# Mutating a minibinder against a Bacillales acyltransferase

The target is an acyltransferase from Bacillales.

Target sequence: MFIRKNASFRIDFNGVLNIEEKVFINDNCNINCVNKVSIGKNTKIAPNVCINDHDHNYKNPEEYHLVVGEVIIGKNVWIGSNVVILRDTVIGDNVVVAAGSVVKGNVPSNTLFVNKRENIAIDYTSKSS

Starting binder: MKYKSENVEITQIDEKTVEVVLKGPFKIKVPGQEFEIEISVKGDALILRNLTPDPNVHIELEIYQEGDLTVIPIKARKRKQ

The two are predicted to dock like this:
């Protein structure tokens, strides 16, 4: 594995972080693990990626303060810059995740994952002054 | 305190901070004053398991390379409920 500068890892409670062979993690990535985060062989992670296997339990504040899940990333995955990976995400093998995506749920192997967006450009100078 | 072997060095920096230097394959429990973490190395793969009993103790770490060595500074922080 190879991990560039300013990558930070947090492993709370009884969390398990598994980083397989030949994983590359670029600058300023954050991995926050309270249960399980697994990164498969030869996966490459671009700069400023954030991975969380949990969320705040804002719906039931009287209960345990975290909603705990897992993050499983397969082998030969390419994760673009500024991607956020949320709890209960399973990324299959040979996936490409487009830069700036927010990922949750199952991403099938051999796919390109993209958050579909509609762009709008609003002219802020159209009003007469 | 410092622990040295063929495959690992462990240095106690302060009560909450330990530095681990990886030189080869091993599996070890790294005891600290306020935390316990298991580190397993198999080839180029790394598995980190937090074994700390106190759920209010949070483990922060870095993982970086210096030449052919992998260095893991491990710090414990205690949070309020």
């Amino acid at each position: 594995m190879f991990i560039r500068k300013n990558a930070s890892f947090r492993i709370d409670f009884n969390g398990v972080l598994n980083i397989e062979e030949k994983v590359f993690i670029n600058d300023n990535c954050n991995i926050n693990c309270v249960n399980k985060v697994s990164i498969g062989k030869n996966t490459k992670i671009a700069p400023n990626v954030c991975i969380n296997d949990h969320d705040h339990n804002y719906k039931n504040p009287e209960e345990y303060h975290l909603v705990v899940g897992e993050v499983i990333i397969g082998k030969n995955v390419w994760i673009g810059s500024n991607v956020v990976i949320l709890r209960d995400t399973v990324i299959g093998d040979n996936v490409v995740v487009a830069a700036g995506s927010v990922v949750k749920g199952n991403v099938p192997s051999n796919t390109l994952f993209v958050n579909k967006r509609e762009n709008i450009a609003i002219d802020y100078t159209s009003k007469s002054s | 305190m410092k622990y040295k072997s063929e495959n690992v060095e462990i240095t106690q920096i302060d009560e909450k901070t330990v530095e681990v230097v990886l030189k080869g394959p091993f599996k070890i429990k790294v005891p600290g004053q306020e935390f316990e973490i298991e580190i397993s190395v198999k080839g180029d793969a790394l598995i980190l398991r937090n074994l700390t009993p106190d759920p209010n103790v949070h483990i922060e770490l870095e993982i970086y390379q210096e030449g052919d060595l992998t260095v893991i500074p491990i710090k414990a922080r205690k949070r309020k409920q």

All structures and binding changes here are computed predictions, not measurements.

## Trial 1: D44->S/D54->S

Binder D44, in a loop, hydrogen-bonds to the backbone of target M1 and K22 and rests against M1 and E21. Binder D54 has no lasting contact. Might these mutations make a weaker binder?

Prediction: Yes, weaker, so the starting design remains the template. The variant cannot be placed reliably on the target. Serine may be too short to replace aspartate's hydrogen bonds, though either mutation could be responsible.

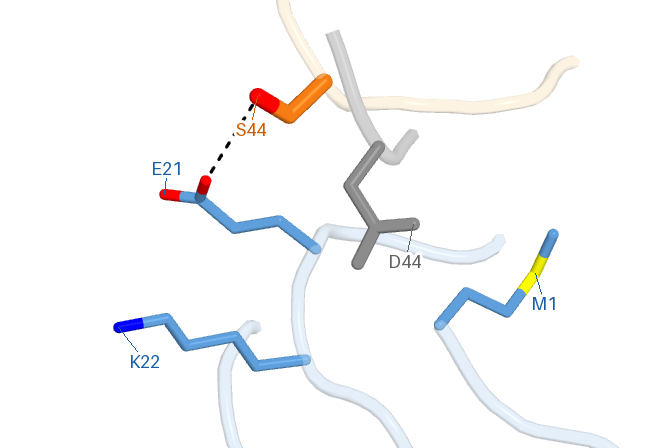
D44->S near target M1, E21 and K22, with the old side chain gray, the new one orange and target residues blue. Here and below, any dashes link polar atoms that lie close in one sampled model; the discussion ignores those that don't recur across predictions.

## Trial 2: F26->A

Binder F26, on strand 4, makes no steady target contact. Does trimming it disrupt association?

Prediction: No, association is strongly promoted, and this becomes the template. Alanine makes no steady contact either, so the gain may come indirectly, through the binder's own fold.

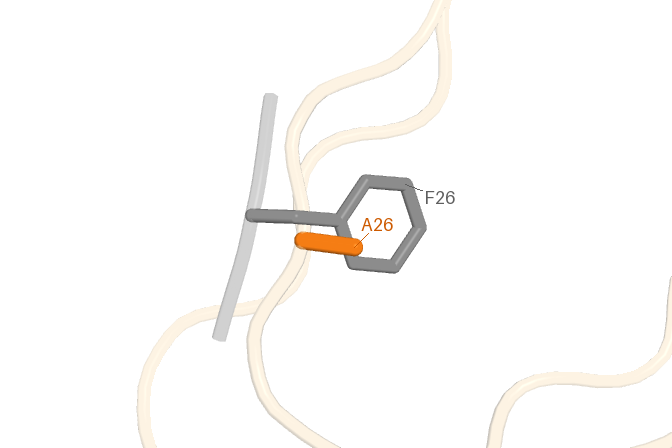
F26->A, with no target residue near enough to draw.

## Trial 3: I59->W/R77->V

Binder I59, on strand 7, makes backbone hydrogen bonds to target I11 and D12. Binder R77 has no steady contact. What is the expected outcome?

Prediction: Probably much diminished binding. W59 keeps the bond to I11, but target D12 loses its bonds to both this position and binder H58. V77 forms no lasting contact. The bulky indole may distort this end of the strand.

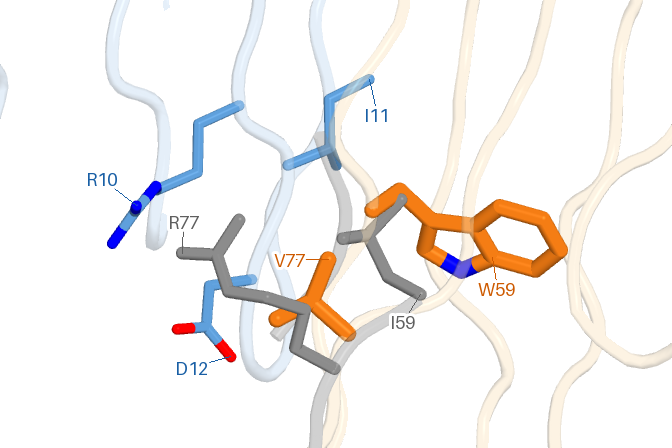
I59->W/R77->V with target R10, I11 and D12.

## Trial 4: L46->M/L61->F/Q65->Y

Binder L46 lies against target M1, L61 against target F9 and I11, and Q65 hydrogen-bonds to target I3's backbone. Does the variant bind more or less avidly?

Prediction: Far less avidly, it seems. M46 keeps leucine's contacts, and Y65 meets target M1 and F2 while pairing backbones with I3. F61 loses its packing with F9, perhaps because a rigid ring fits poorly there.

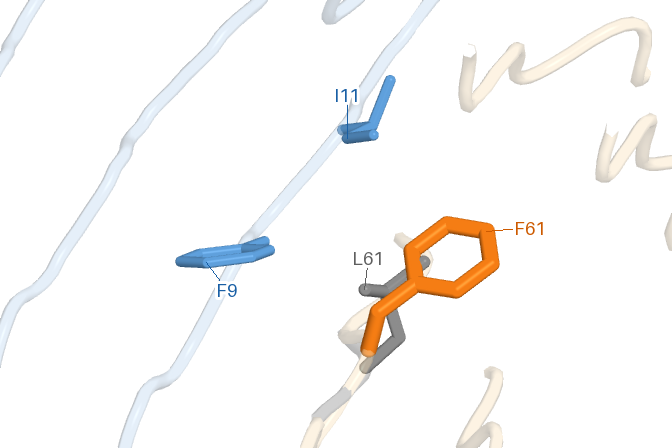
L61->F with target F9 and I11.

## Trial 5: D44->E/A45->V/L61->I

Binder D44 holds target M1, E21 and K22, A45 touches target E20, and L61 covers target F9 and I11. Could these conservative mutations weaken binding?

Prediction: Yes, greatly. V45 and I61 keep the same partners. E44 still hydrogen-bonds to M1 and K22 but loses its packing and backbone pairing with M1, suggesting that length matters as well as charge.

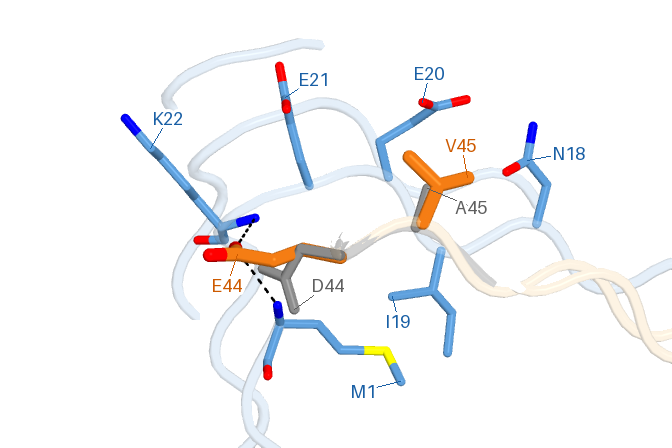
D44->E/A45->V with target M1 and N18 through K22.

## Trial 6: G43->Y/T52->H

Both binder residues sit in loops, G43 grazing target E21 and T52 grazing target F13 and N14. Do the larger side chains disrupt association?

Prediction: Yes, severely, and no trustworthy binding arrangement emerges. The loop may need glycine's flexibility, or either ring may be too bulky.

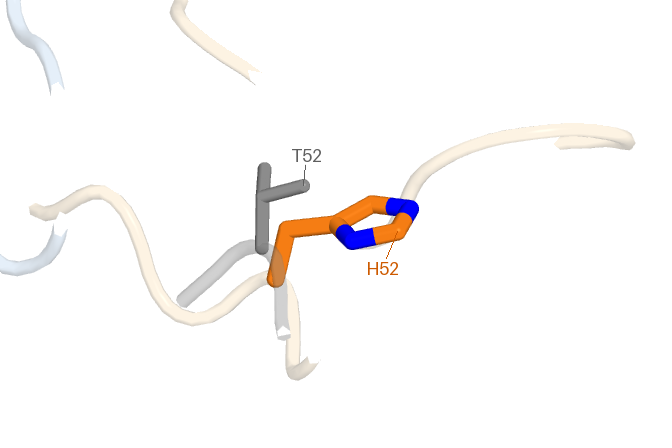
T52->H, with no target residue near enough to draw.

## Trial 7: K42->Q/D44->K/R49->L

Binder K42 brushes target E21, D44 bonds to target M1 and K22, and R49 lies against target V16. What should happen to binding?

Prediction: It probably falls sharply, and the binder's placement becomes uncertain. Lysine cannot accept hydrogen bonds as aspartate does, which is one plausible cause among the three mutations.

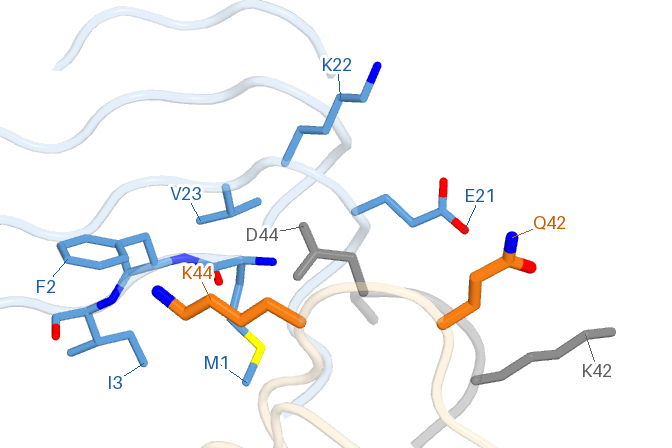
D44->K/K42->Q laid onto the earlier design's pose, near target M1 through I3 and E21 through V23.

## Trial 8: I63->L

Binder I63, on strand 7, nestles against target I3 and F9. With leucine, is binding more or less avid?

Prediction: Much less avid, it seems. L63 touches the same residues, but binder Q65's hydrogen bond moves from target I3 to M1. Isoleucine's beta-branched shape, well suited to strands, may position this segment better than equally hydrophobic leucine.

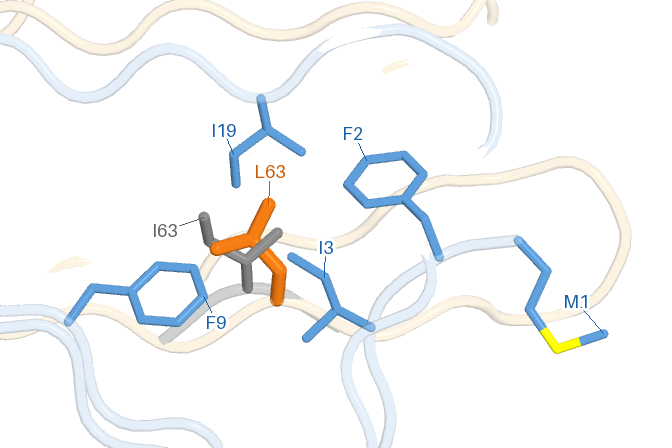
I63->L with target M1, F2, I3, F9 and I19.

## Trial 9: A26->F/V41->Q/L69->E

None of these binder strand residues contacts the target steadily. Would changing them make a weaker binder?

Prediction: Yes, far weaker. The only new contact is a faint one between Q41 and target M1. Restoring F26 undoes an earlier gain, and replacing two hydrophobic residues with polar ones may also unsettle the fold.

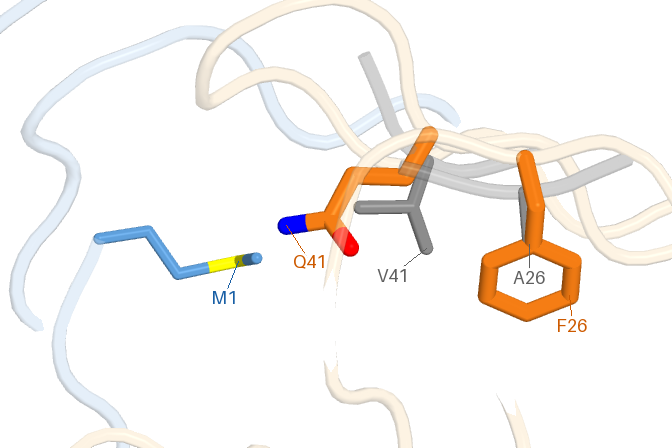
V41->Q/A26->F with target M1.

## Trial 10: L48->G/L61->V/R77->I

Binder L48, on strand 6, fits against target I11 and L17, and L61 against target F9 and I11. Binder R77 has no lasting contact. Is association disrupted?

Prediction: Yes, heavily. Backbone pairing survives at 48 and 61, but G48 packs against nothing and V61 only against F9. Hydrogen bonds from binder N50 to target F13 and binder H58 to target D12 also vanish. The smaller residues probably leave a hollow around I11.

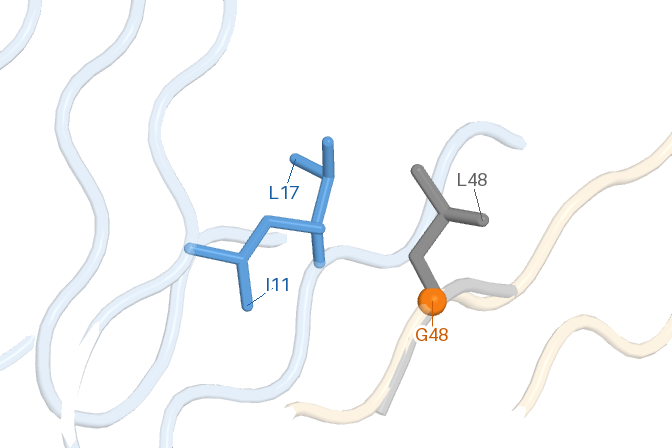
L48->G with target I11 and L17.

## Trial 11: I47->P

Binder I47, in the middle of strand 6, leans on target N18. What is the expected effect of proline?

Prediction: Probably much diminished binding, with no dependable placement. Proline lacks a backbone NH and likely kinks the strand between binder L46 and L48, which pair with target I19 and L17.

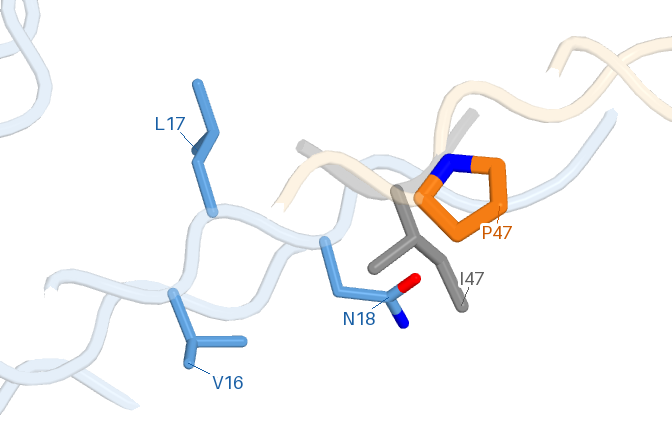
I47->P with target V16, L17 and N18.

## Trial 12: E62->Q/R77->L

Binder E62 skims target A7 and F9, while R77 has no steady partner. Does the variant bind more or less avidly?

Prediction: Less avidly, it seems. The new residues contact the target much as the old did, but binder N50 shifts from target F13 toward D12, and binder H58 loses its bond to D12. All three variants replacing R77 lose that bond, hinting at an indirect supporting role.

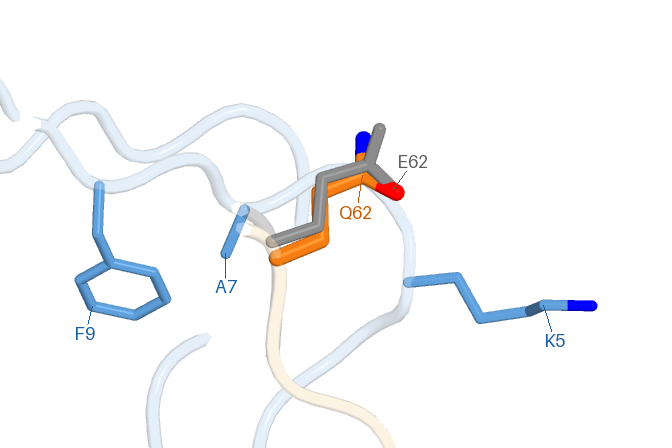
E62->Q with target K5, A7 and F9.

## Trial 13: D44->G/L48->K/E60->N

Binder D44 bonds to target M1 and K22, L48 covers target I11 and L17, and E60 forms a salt bridge with target R10. Might this make a weaker binder?

Prediction: Yes, much weaker. G44 and N60 make only glancing contacts, K48 meets target V16 instead, and both K48 and binder L46 lose their backbone pairing. A charge facing the hydrophobic patch may push strand 6 out of place.

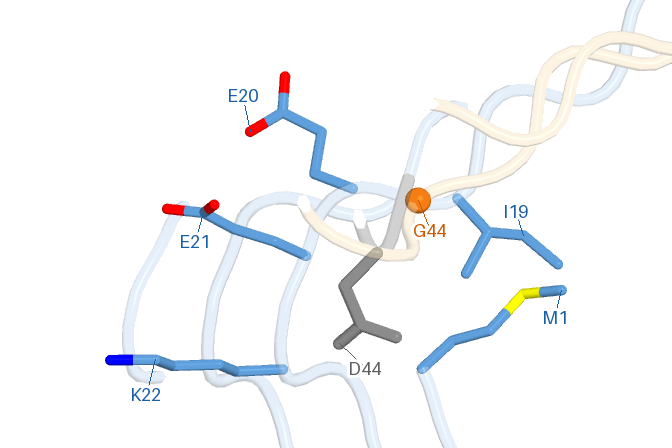
D44->G with target M1 and I19 through K22.

## Trial 14: E62->D

Binder E62 only brushes target A7 and F9. Does shortening it disrupt association?

Prediction: No, association is essentially unaffected, and the template stays. D62 brushes the same residues, although binder L61 loses contact with target I11. This marginal position apparently tolerates a shorter acid.

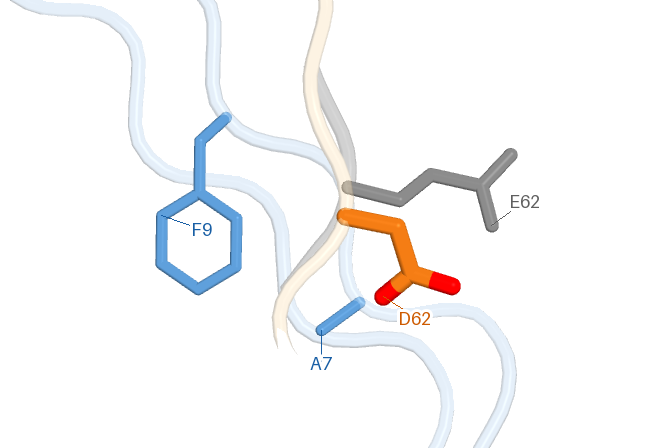
E62->D with target A7 and F9.

## Trial 15: G32->H/V41->M/I47->R

Binder G32 and V41 have no steady target contact, and I47 rests on target N18. What outcome is expected?

Prediction: Probably improved binding, and all three mutations enter the template. R47 lies along target V16 and N18 and hydrogen-bonds to N18, while H32 and M41 make no lasting contact. Arginine's long stem and polar tip plausibly suit this mixed surface, but its contribution is not isolated.

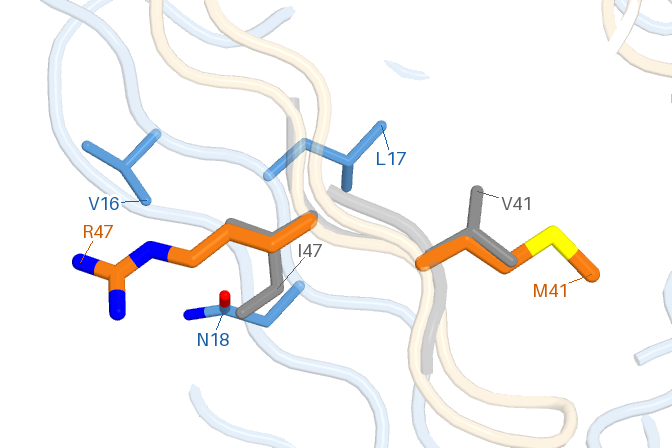
I47->R/V41->M with target V16, L17 and N18.

## Trial 16: K16->N/P73->K

Neither binder K16, in a loop, nor P73, on strand 8, touches the target steadily. Is the variant's binding more or less avid?

Prediction: More avid, it seems, and both mutations join the template. Neither new residue gains a steady contact, yet binder L61, Y64 and Q65 now reach target R10, K5 and M1, respectively. Binder D44's backbone pairing with M1 is lost, as is binder R79's salt bridge with target D12. Removing a proline may regularize the binder's sheet.

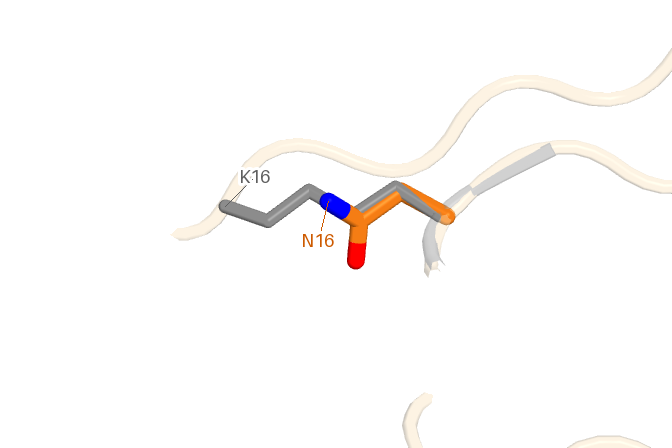
K16->N, with no target residue near enough to draw.

## Trial 17: K42->E/Q65->H

Binder K42 grazes target E21, while Q65 lies against target M1 and F2 and bonds to I3's backbone. Could these mutations weaken binding?

Prediction: Yes, binding is weaker. H65 adds hydrogen bonds to M1 and I3, and binder D44 regains its pairing with M1. However, E42 loses touch with E21, and binder L61 with target R10. Repulsion between the two glutamates may outweigh the added bonds.

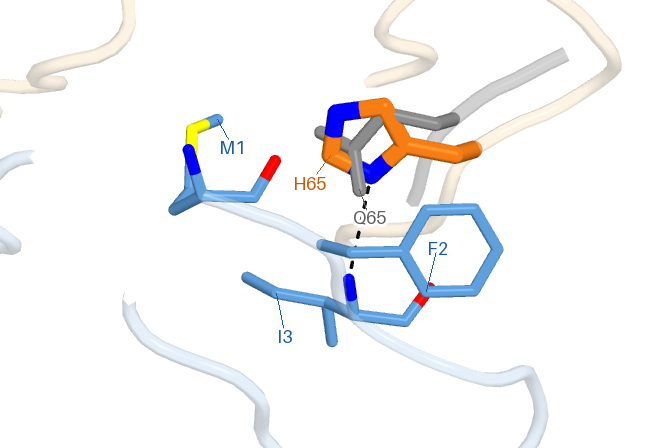
Q65->H with target M1, F2 and I3.

## Trial 18: A45->Y/L48->M/R49->H

On strand 6, binder A45 touches target E20, L48 target I11 and L17, and R49 target V16. Do the mutations disrupt association?

Prediction: Yes, association is reduced. Y45 and H49 keep the same partners. M48 retains I11 and the backbone pairing but no longer packs against L17, so branched leucine may fill this space better.

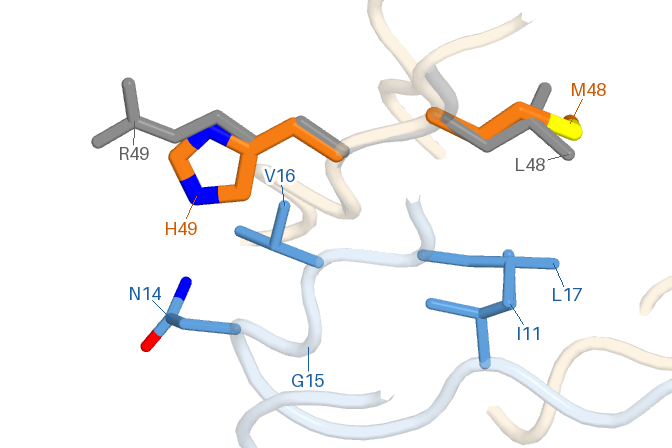
L48->M/R49->H with target I11 and N14 through L17.

## Trial 19: E60->R/L61->R

Binder E60 forms a salt bridge with target R10, and L61 lies against target F9, R10 and I11. What is the expected outcome?

Prediction: Probably much diminished binding. R60 hydrogen-bonds to target S8 but puts a positive charge beside R10. R61 bonds to I11's backbone, while binder N50 loses contacts with target I11, F13 and N14. Repulsion and a charge in the hydrophobic patch likely both contribute.

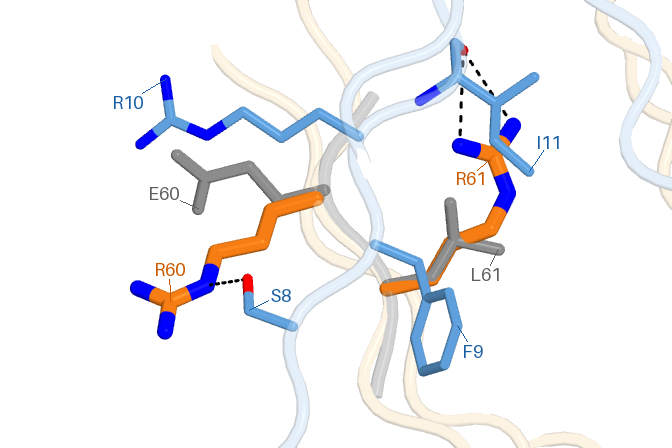
L61->R/E60->R with target S8, F9, R10 and I11.

## The best design

The best design comes from trial 16 and carries K16->N/F26->A/G32->H/V41->M/I47->R/P73->K. Its interface is confidently modelled, and it is predicted to bind far better than the starting design.

Final binder: MKYKSENVEITQIDENTVEVVLKGPAKIKVPHQEFEIEISMKGDALRLRNLTPDPNVHIELEIYQEGDLTVIKIKARKRKQ

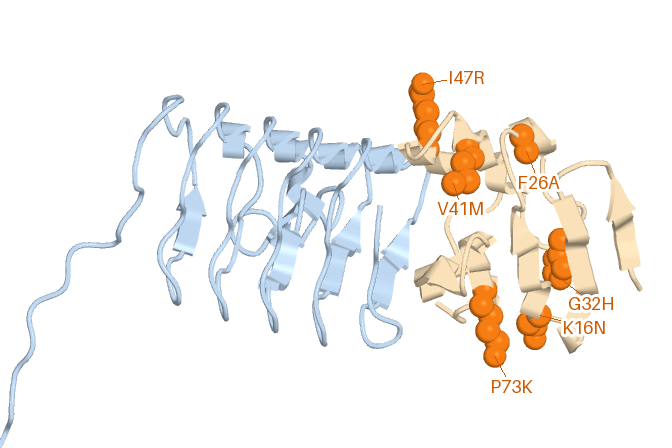
The final complex, with the target pale blue, the binder pale orange and side chains that differ from the start as orange spheres.

## What does this target want from a binder?

The predictions favor two strands paired with the target's backbone: binder L46 and L48 with target I19 and L17, and binder I59 and L61 with target I11 and F9. Branched aliphatic side chains suit the hydrophobic surface there, with leucine at binder 46, 48 and 61 and isoleucine at 63, where even leucine fares much worse.

Around this patch, they favor polar binder residues: D44 for the backbone of target M1 and K22, N50 for the target loop around F13, H58 for target D12, an acid at 60 for target R10, and Q65 for target I3. Arginine at 47 appears to suit target V16 and N18. Away from the interface, alanine is favored over phenylalanine at binder 26.

They argue against proline in strand 6, shrinking or charging binder 48 and 61, positive charge at 60, and replacing D44 or R77. Apart from the proline, these warnings rest on combined mutations, so individual blame is uncertain.